# An antibody Fv against a DNA polymerase beta-like region

The binder covers a mixed surface on a DNA polymerase beta-like region from Bacillota: a helical face with exposed tryptophans, neighbouring strands with hydrophobic side chains and an open backbone edge, and an acidic patch. Structures and changes in binding are all computed here, and none is measured.

Target sequence: MPQGPNIVTPIVQAFLSALAAQGIQVERAMLFGSWARGEAKEGSDIDLLVVSPDFSGMPAWRRWEVLGKAAAQVMEPVEALAYSPEELDLCLEREGNFVRHVLTREQTIDYVGKSSEEEARAD

Starting antibody Fv, heavy and light variable domains: VH: QVQLVQSGAEVKKPGSSVKVSCKASGGRFIIRLTSWVRQAPGQGLEWMGGILLVYDYENYAQKFQGRVTITADESTSTAYMELSSLRSEDTAVYYCARNHYIYFIYMLGVWGKGTTVTVSS VL: QSVLTQPPSVSAAPGQKVTISCSGSSSNFGSGSISWYQQLPGTAPKLLIYDSSKRASGIPDRFSGSKSGTSATLGITGLQTGDEADYYCGTLDKSEDLAAVFGGGTKLTVL

In silico complex, binder last:
């Protein structure tokens, strides 16, 4: 039976906490893939796109170490792609880019980002 | 299960180029690093470079910088390694390898069977 | 010359235990993870150990790995004649801007 995204919410939150413990404050954490579509089966990879200014200037090998440590702590198949906000903007400008495809063509759930209404109420 | 299928053996003259292919069966080609590793007769393993499409990332060992080009075709899930200005010292078996786990890129869990390249006049 | 140093050969009798060492520098070894590969004659390398001590899928528990400082060890117990192979350690070489590096290899002979 396919499973919905509510099942992985505690895992995503634990993963983000594990990133925060390493000094990575995530601004966007967008679930995509089968879990976001409600089509996941038990053991399906948990596909995330995480965005943080703390990734700016960070070499790729360091990002892989940080993400891998967080994934190991939650002991679940979290497959995260890590971008800075600037890098994400560049992806969104490129026709045919994978990240752009995910964010414009697939259903996603953002665990961190504020809604437009919440931002409008801020002073 | 991922399998890597490489192109066949090649015999080349010094000064020419060779291009070896590596076709991946199984998913997630765009988010996995494909590495190229060579082994000269009687010698150890030598990492040449790798490509990771999701980040538009490629990197080469300094020894090969300027002579090796690694490319990939997402539509066919195939990576390529081209080595130019061949010398007899380039005679080796050329392997493609892929990390199994997205974060451990140096953990080469899947290997092709190798492509023998012989450089002789 | 390899950045990671391994003995060129080791030997032991069937049923015995052998260890294979791998030594590096702080730039490529300190906090880095170590992998171990088995290469049987005429075949591609096969991953045995990743993340310094974790066995790859399907690898029997008589293969073990450990790391301390700039030294790593592959242990093989209950040696079988089918274990005759070349063994390589590998790691990420941060000094070469994210390049994989291998040890020079160790030939295991089962006598």

Numbering runs sequentially along each chain rather than by an antibody scheme. At the start, heavy CDR-H1 reaches the acidic patch at target Asp47 and Glu79, and CDR-H2 lies along target Leu81 to Tyr83. CDR-H3 meets the helix bearing target Trp64, and light CDR-L3 rests against target Trp61. Each mutant is built on the running best, initially the starting design, and compared with it.

## The strand edge and its hydrophobic neighbours

Here heavy p.Tyr55Phe with light p.Lys94His lowers predicted binding. Heavy Tyr55, in CDR-H2, lies against target Leu81 and Tyr83 and hydrogen-bonds to the backbone of Ala82. Phenylalanine lacks the hydroxyl, loses that bond and trades target Leu81 for Trp64. In CDR-L3, light His94 keeps the contact with target Trp61 but not the lysine's salt bridge to Glu65. Either polar loss could be responsible, and both swaps are dropped.

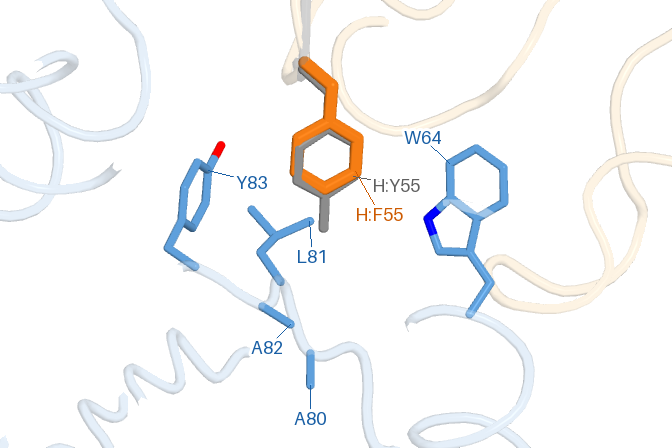
Heavy p.Tyr55Phe near target Trp64, Leu81, Ala82 and Tyr83, with the old side chain gray, the new one orange and target residues blue. Here and below, any dashes link polar atoms that lie close in one sampled model; the description keeps to bonds found in a majority of the models.

The heavy p.Ile30Arg/p.Tyr55Leu variant is predicted to bind far worse. Heavy Leu55 also gives up the backbone bond and target Leu81, settling against Trp64 and Tyr83. In CDR-H1, heavy Arg30 still touches target Phe98, but brings a charge to a contact that isoleucine makes with hydrocarbon alone. The cost cannot be divided between the swaps, and neither is kept.

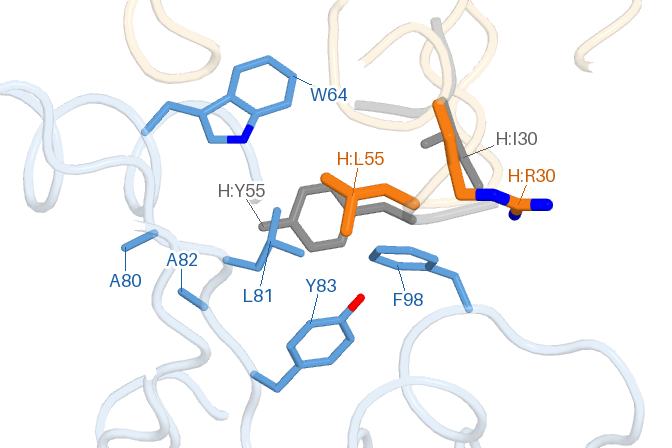
Heavy p.Ile30Arg/p.Tyr55Leu among target Trp64, Leu81, Ala82, Tyr83 and Phe98.

With heavy p.Ile31Phe and light p.Glu96Gly in place, the target is modelled as better engaged than by the running best. Heavy Ile31, in CDR-H1, only grazes target Glu79 and Leu81, whereas the larger phenylalanine sits against Leu81 and Phe98. Filling this hydrophobic space is a plausible source of the gain. Light position 96 has no lasting target contact as either residue, though an indirect contribution remains possible. Both swaps enter the running best.

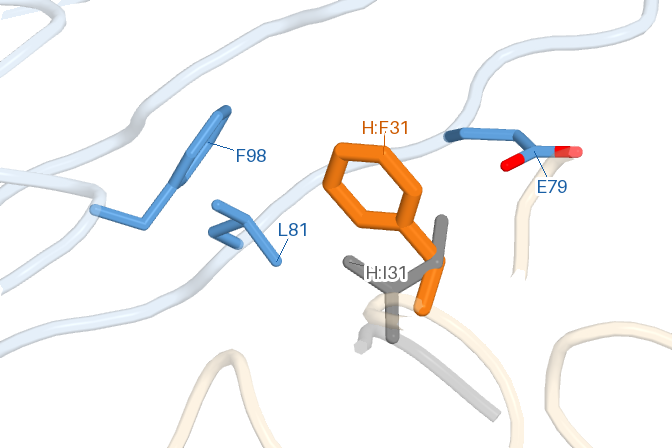
Heavy p.Ile31Phe beside target Glu79, Leu81 and Phe98.

## The helical face and the adjoining strands

Incorporating heavy p.Tyr103Arg and light p.Leu92Tyr is expected to reduce affinity. Heavy Tyr103, in CDR-H3, lies on target Leu67, Gly68 and Ala71 while hydrogen-bonding to the backbone of Val78 and Ala80, so it spans helix and strand. Arginine gains a salt bridge to target Glu79 but loses Leu67 and the backbone bonds, apparently a poor exchange. Light Tyr92 touches target Trp61 as leucine does, while light Lys94 loses its bridge to target Glu65. The running best stands.

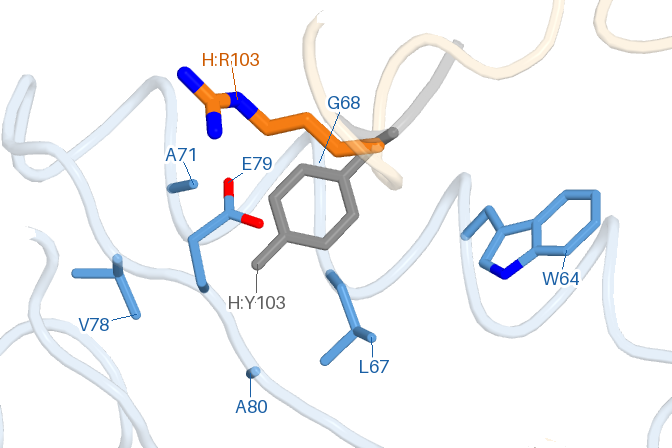
Heavy p.Tyr103Arg with target Leu67, Gly68, Ala71, Val78, Glu79 and Ala80.

There is reason to expect that heavy p.Arg28Lys/p.Val54Leu makes binding much weaker. In CDR-H1, heavy Lys28 preserves the arginine's salt bridges to target Asp45, Asp47 and Glu79. The visible damage is in CDR-H2, where heavy Leu54 keeps target Leu81 but loses valine's contact with Phe98 and its backbone hydrogen bond to Tyr83. Heavy Tyr55 also slips off target Leu81. The longer side chain may displace the loop, although lysine could share the blame. Both swaps are discarded.

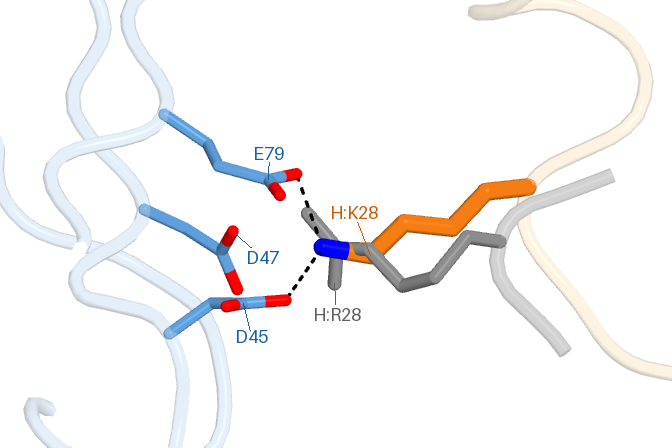
Heavy p.Arg28Lys facing target Asp45, Asp47 and Glu79.

Here heavy p.Val54Thr/p.Asp56Asn/p.Ile102Leu sharply lowers computed binding. Heavy Thr54, valine-shaped but more polar, retains target Phe98 and the bond to Tyr83 but loses Leu81. Neutral heavy Asn56 merely brushes target Arg94, with which aspartate forms a salt bridge, and heavy Tyr55 comes away from target Tyr83. In CDR-H3, heavy Leu102 meets target Glu79 as isoleucine does. The contacts point toward CDR-H2 without singling out a swap, and none goes forward.

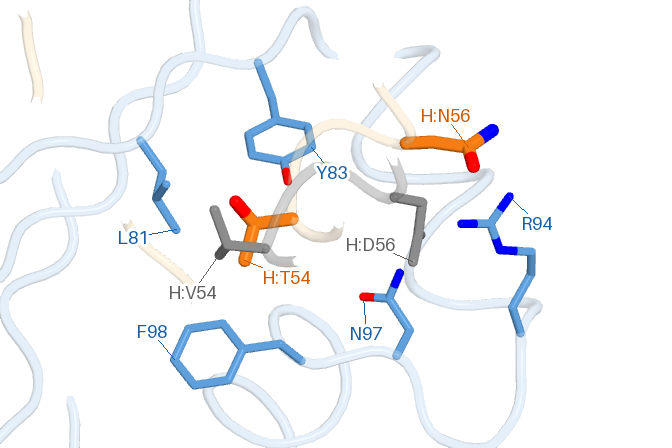
Heavy p.Val54Thr/p.Asp56Asn near target Leu81, Tyr83, Arg94 and Phe98.

The heavy p.Phe31Met/p.Tyr55His variant binds worse, by prediction. Flexible heavy Met31 reaches target Leu81 but no longer Phe98. Heavy His55 holds only target Tyr83, suggesting that a shorter polar ring cannot cover Leu81 or reach the Ala82 backbone. Heavy Ile102 also leaves target Glu79. The running best keeps its phenylalanine and tyrosine.

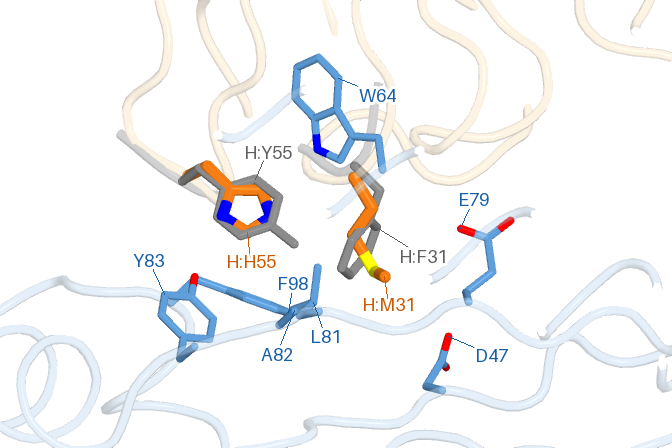
Heavy p.Phe31Met/p.Tyr55His with target Leu81, Ala82, Tyr83 and Phe98.

## The charged patches and nearby aromatics

With heavy p.Asp56Glu/p.Gly109Ala in place, predicted engagement is better than with the running best. Heavy Glu56 keeps the salt bridge to target Arg94 and, being a methylene longer, also hydrogen-bonds to Asn97. Heavy position 109, in CDR-H3, stays clear of the target, but alanine could restrain the loop. Heavy Tyr103 and light Leu98 both pick up target Trp64. The gain belongs to the pair, and both swaps are carried forward.

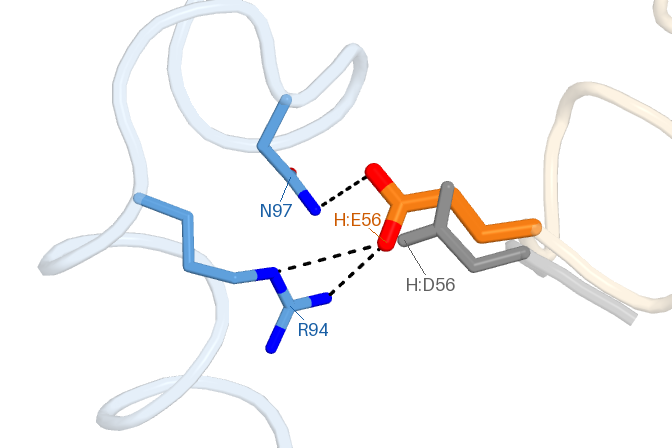
Heavy p.Asp56Glu beside target Arg94 and Asn97.

Incorporating heavy p.Arg28Asn/p.Tyr103Leu is predicted to cut affinity heavily. Short, neutral heavy Asn28 forms none of arginine's salt bridges and only skims target Asp45 and Glu79. Heavy Leu103 hardly reaches target Ala71, abandoning the rest of the helix and the backbone bonds. Heavy Glu56 also loses target Asn97. New contacts from heavy Phe31 and His100 to target Glu79 seem unable to compensate, and the mutant is set aside.

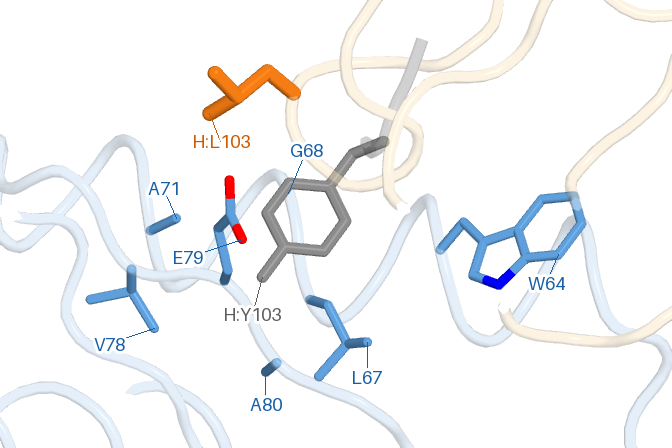
Heavy p.Tyr103Leu with target Trp64, Leu67, Gly68, Ala71, Val78 and Ala80.

There is reason to expect much weaker binding from heavy p.Arg28Asn/p.Ile30Val/p.Arg32Lys. Heavy Asn28 again makes no salt bridges, while heavy Val30 retains target Phe98. Heavy Lys32 pairs with target Asp45 in place of arginine's partner, Glu79. Heavy Tyr103 is intact this time, so the loss suggests that the arrangement of positive charge in CDR-H1 matters in its own right. The running best is unchanged.

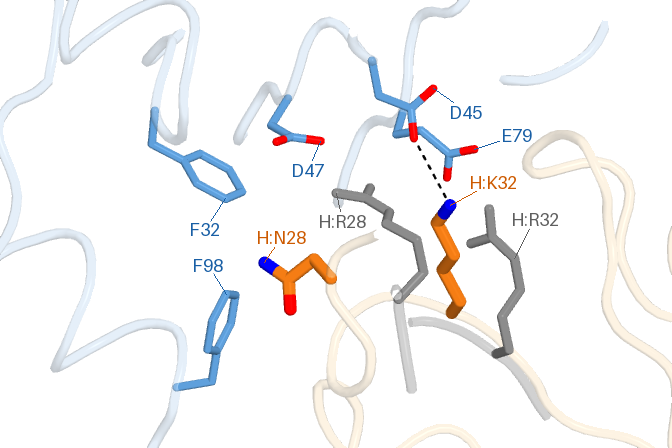
Heavy p.Arg28Asn/p.Arg32Lys near target Asp45, Asp47, Glu79 and Phe98.

Here heavy p.Arg28Pro/p.Tyr57Arg greatly lowers modelled binding. Heavy Pro28 has neither charge nor reach and scarcely meets target Asp45. In CDR-H2, heavy Arg57 gives up the tyrosine's aromatic contact with target Trp64 and only grazes Ala60. A new hydrogen bond from heavy Tyr101 to the backbone of target Val78 appears insufficient to offset this. Neither swap is retained.

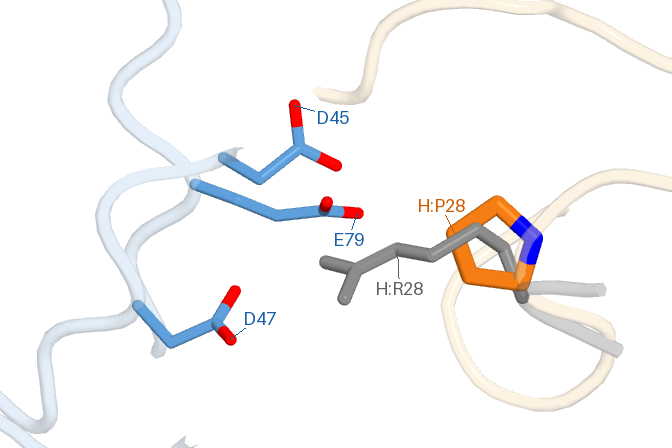
Heavy p.Arg28Pro opposite target Asp45, Asp47 and Glu79.

The variant with heavy p.Arg28Lys/p.Tyr55Ile and light p.Ser31Asp is predicted to bind worse. Heavy Lys28 again preserves the salt bridges, though not arginine's close fit against target Asp45. Heavy Ile55 keeps only target Trp64, losing Leu81, Tyr83 and the Ala82 bond. In CDR-L1, light Ser31 lightly touches target Trp61 and Glu65, whereas aspartate makes no lasting contact, perhaps repelled by the glutamate. Heavy Glu56 also loses target Asn97, and light Leu98 loses target Trp64. With the losses so scattered, no swap can be blamed alone, and all are dropped.

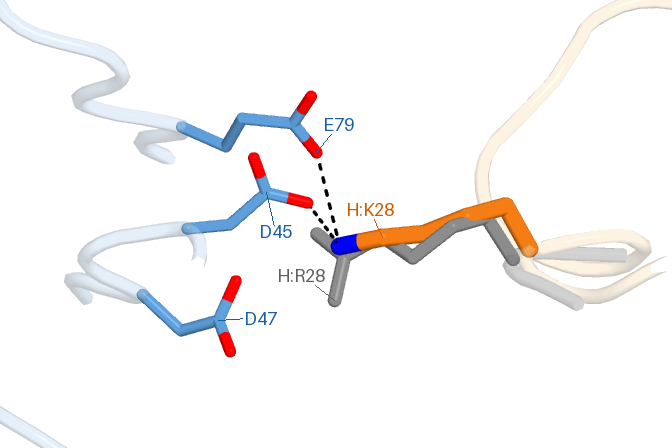
Heavy p.Arg28Lys with target Asp45, Asp47 and Glu79.

## The bodies of the heavy-chain loops

With heavy p.Leu53Pro/p.His100Asp in place, the target is predicted to be engaged better than by the running best. Neither heavy position 53, in CDR-H2, nor heavy position 100, in CDR-H3, holds the target before or after, and heavy Glu56 even loses its bond to target Asn97. The contacts do not explain this result. Proline might steady CDR-H2 in a useful shape, but that is conjecture. Both swaps join the running best.

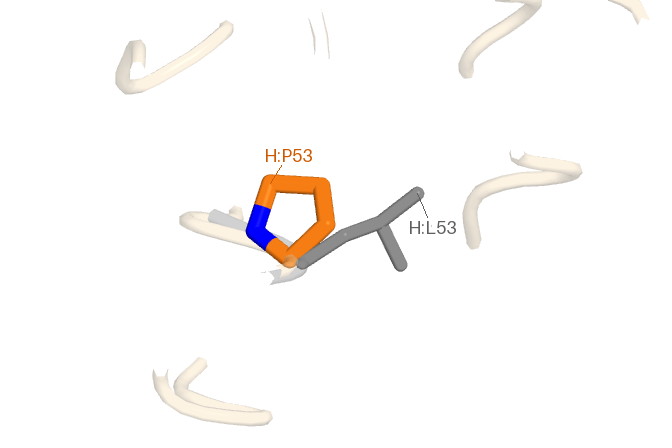
Heavy p.Leu53Pro, with no target residue close enough to be drawn.

Incorporating heavy p.Phe104Thr/p.Ile105Pro/p.Leu108Met is expected to boost affinity. All lie in CDR-H3, where heavy positions 104 and 108 have no persistent target contact either way. Heavy Pro105 rests on target Trp64 as isoleucine does, and its rigid ring suits a flat indole face. Heavy Tyr106 now meets that tryptophan too, and heavy Glu56 regains target Asn97, while light Leu92 leaves target Trp61. A reshaped loop may fit the helix better, though no single swap is isolated. All are kept.

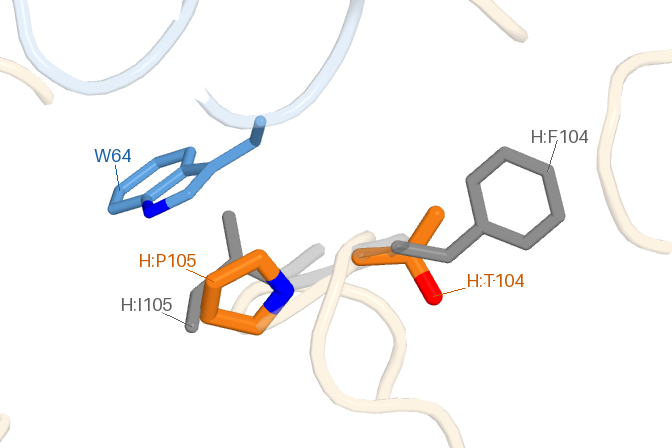
Heavy p.Phe104Thr/p.Ile105Pro beside target Trp64.

## The whole interface

This last mutant is the best design overall, with a confidently modelled interface and far better predicted binding than the start. It carries heavy p.Ile31Phe/p.Leu53Pro/p.Asp56Glu/p.His100Asp/p.Phe104Thr/p.Ile105Pro/p.Leu108Met/p.Gly109Ala and light p.Glu96Gly.

Final sequence: VH: QVQLVQSGAEVKKPGSSVKVSCKASGGRFIFRLTSWVRQAPGQGLEWMGGILPVYEYENYAQKFQGRVTITADESTSTAYMELSSLRSEDTAVYYCARNDYIYTPYMMAVWGKGTTVTVSS VL: QSVLTQPPSVSAAPGQKVTISCSGSSSNFGSGSISWYQQLPGTAPKLLIYDSSKRASGIPDRFSGSKSGTSATLGITGLQTGDEADYYCGTLDKSGDLAAVFGGGTKLTVL

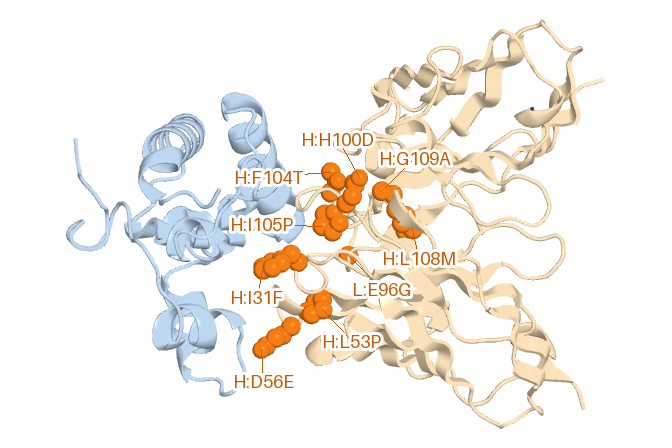
The whole final complex, with the target pale blue, the binder pale orange and side chains that differ from the start as orange spheres.

Every mutant combines swaps, so the preferences at individual positions are inferences. The predictions favor long, positive side chains at target Asp45, Asp47 and Glu79, supplied by heavy Arg28 and Arg32, and an acid at heavy position 56 facing target Arg94. They favor tyrosines at heavy positions 55 and 103, where the ring covers hydrophobic surface and the hydroxyl can reach exposed target backbone.

Around target Leu81 and Phe98, the favored fit is hydrophobic, with a large ring at heavy position 31, a compact valine at 54 and isoleucine at 30. Target Trp64 is met by the rings of heavy Tyr103, Pro105 and Tyr106. Light Lys94 and Leu98 cover target Trp61, and the lysine also pairs with target Glu65.

The predictions argue against neutralizing heavy position 28 or 56, enlarging heavy Val54 or making it polar, and replacing heavy Tyr55 or Tyr103, even with another ring at 55 or a new salt bridge at 103. They leave the most room for change at loop positions that make little or no contact with the target.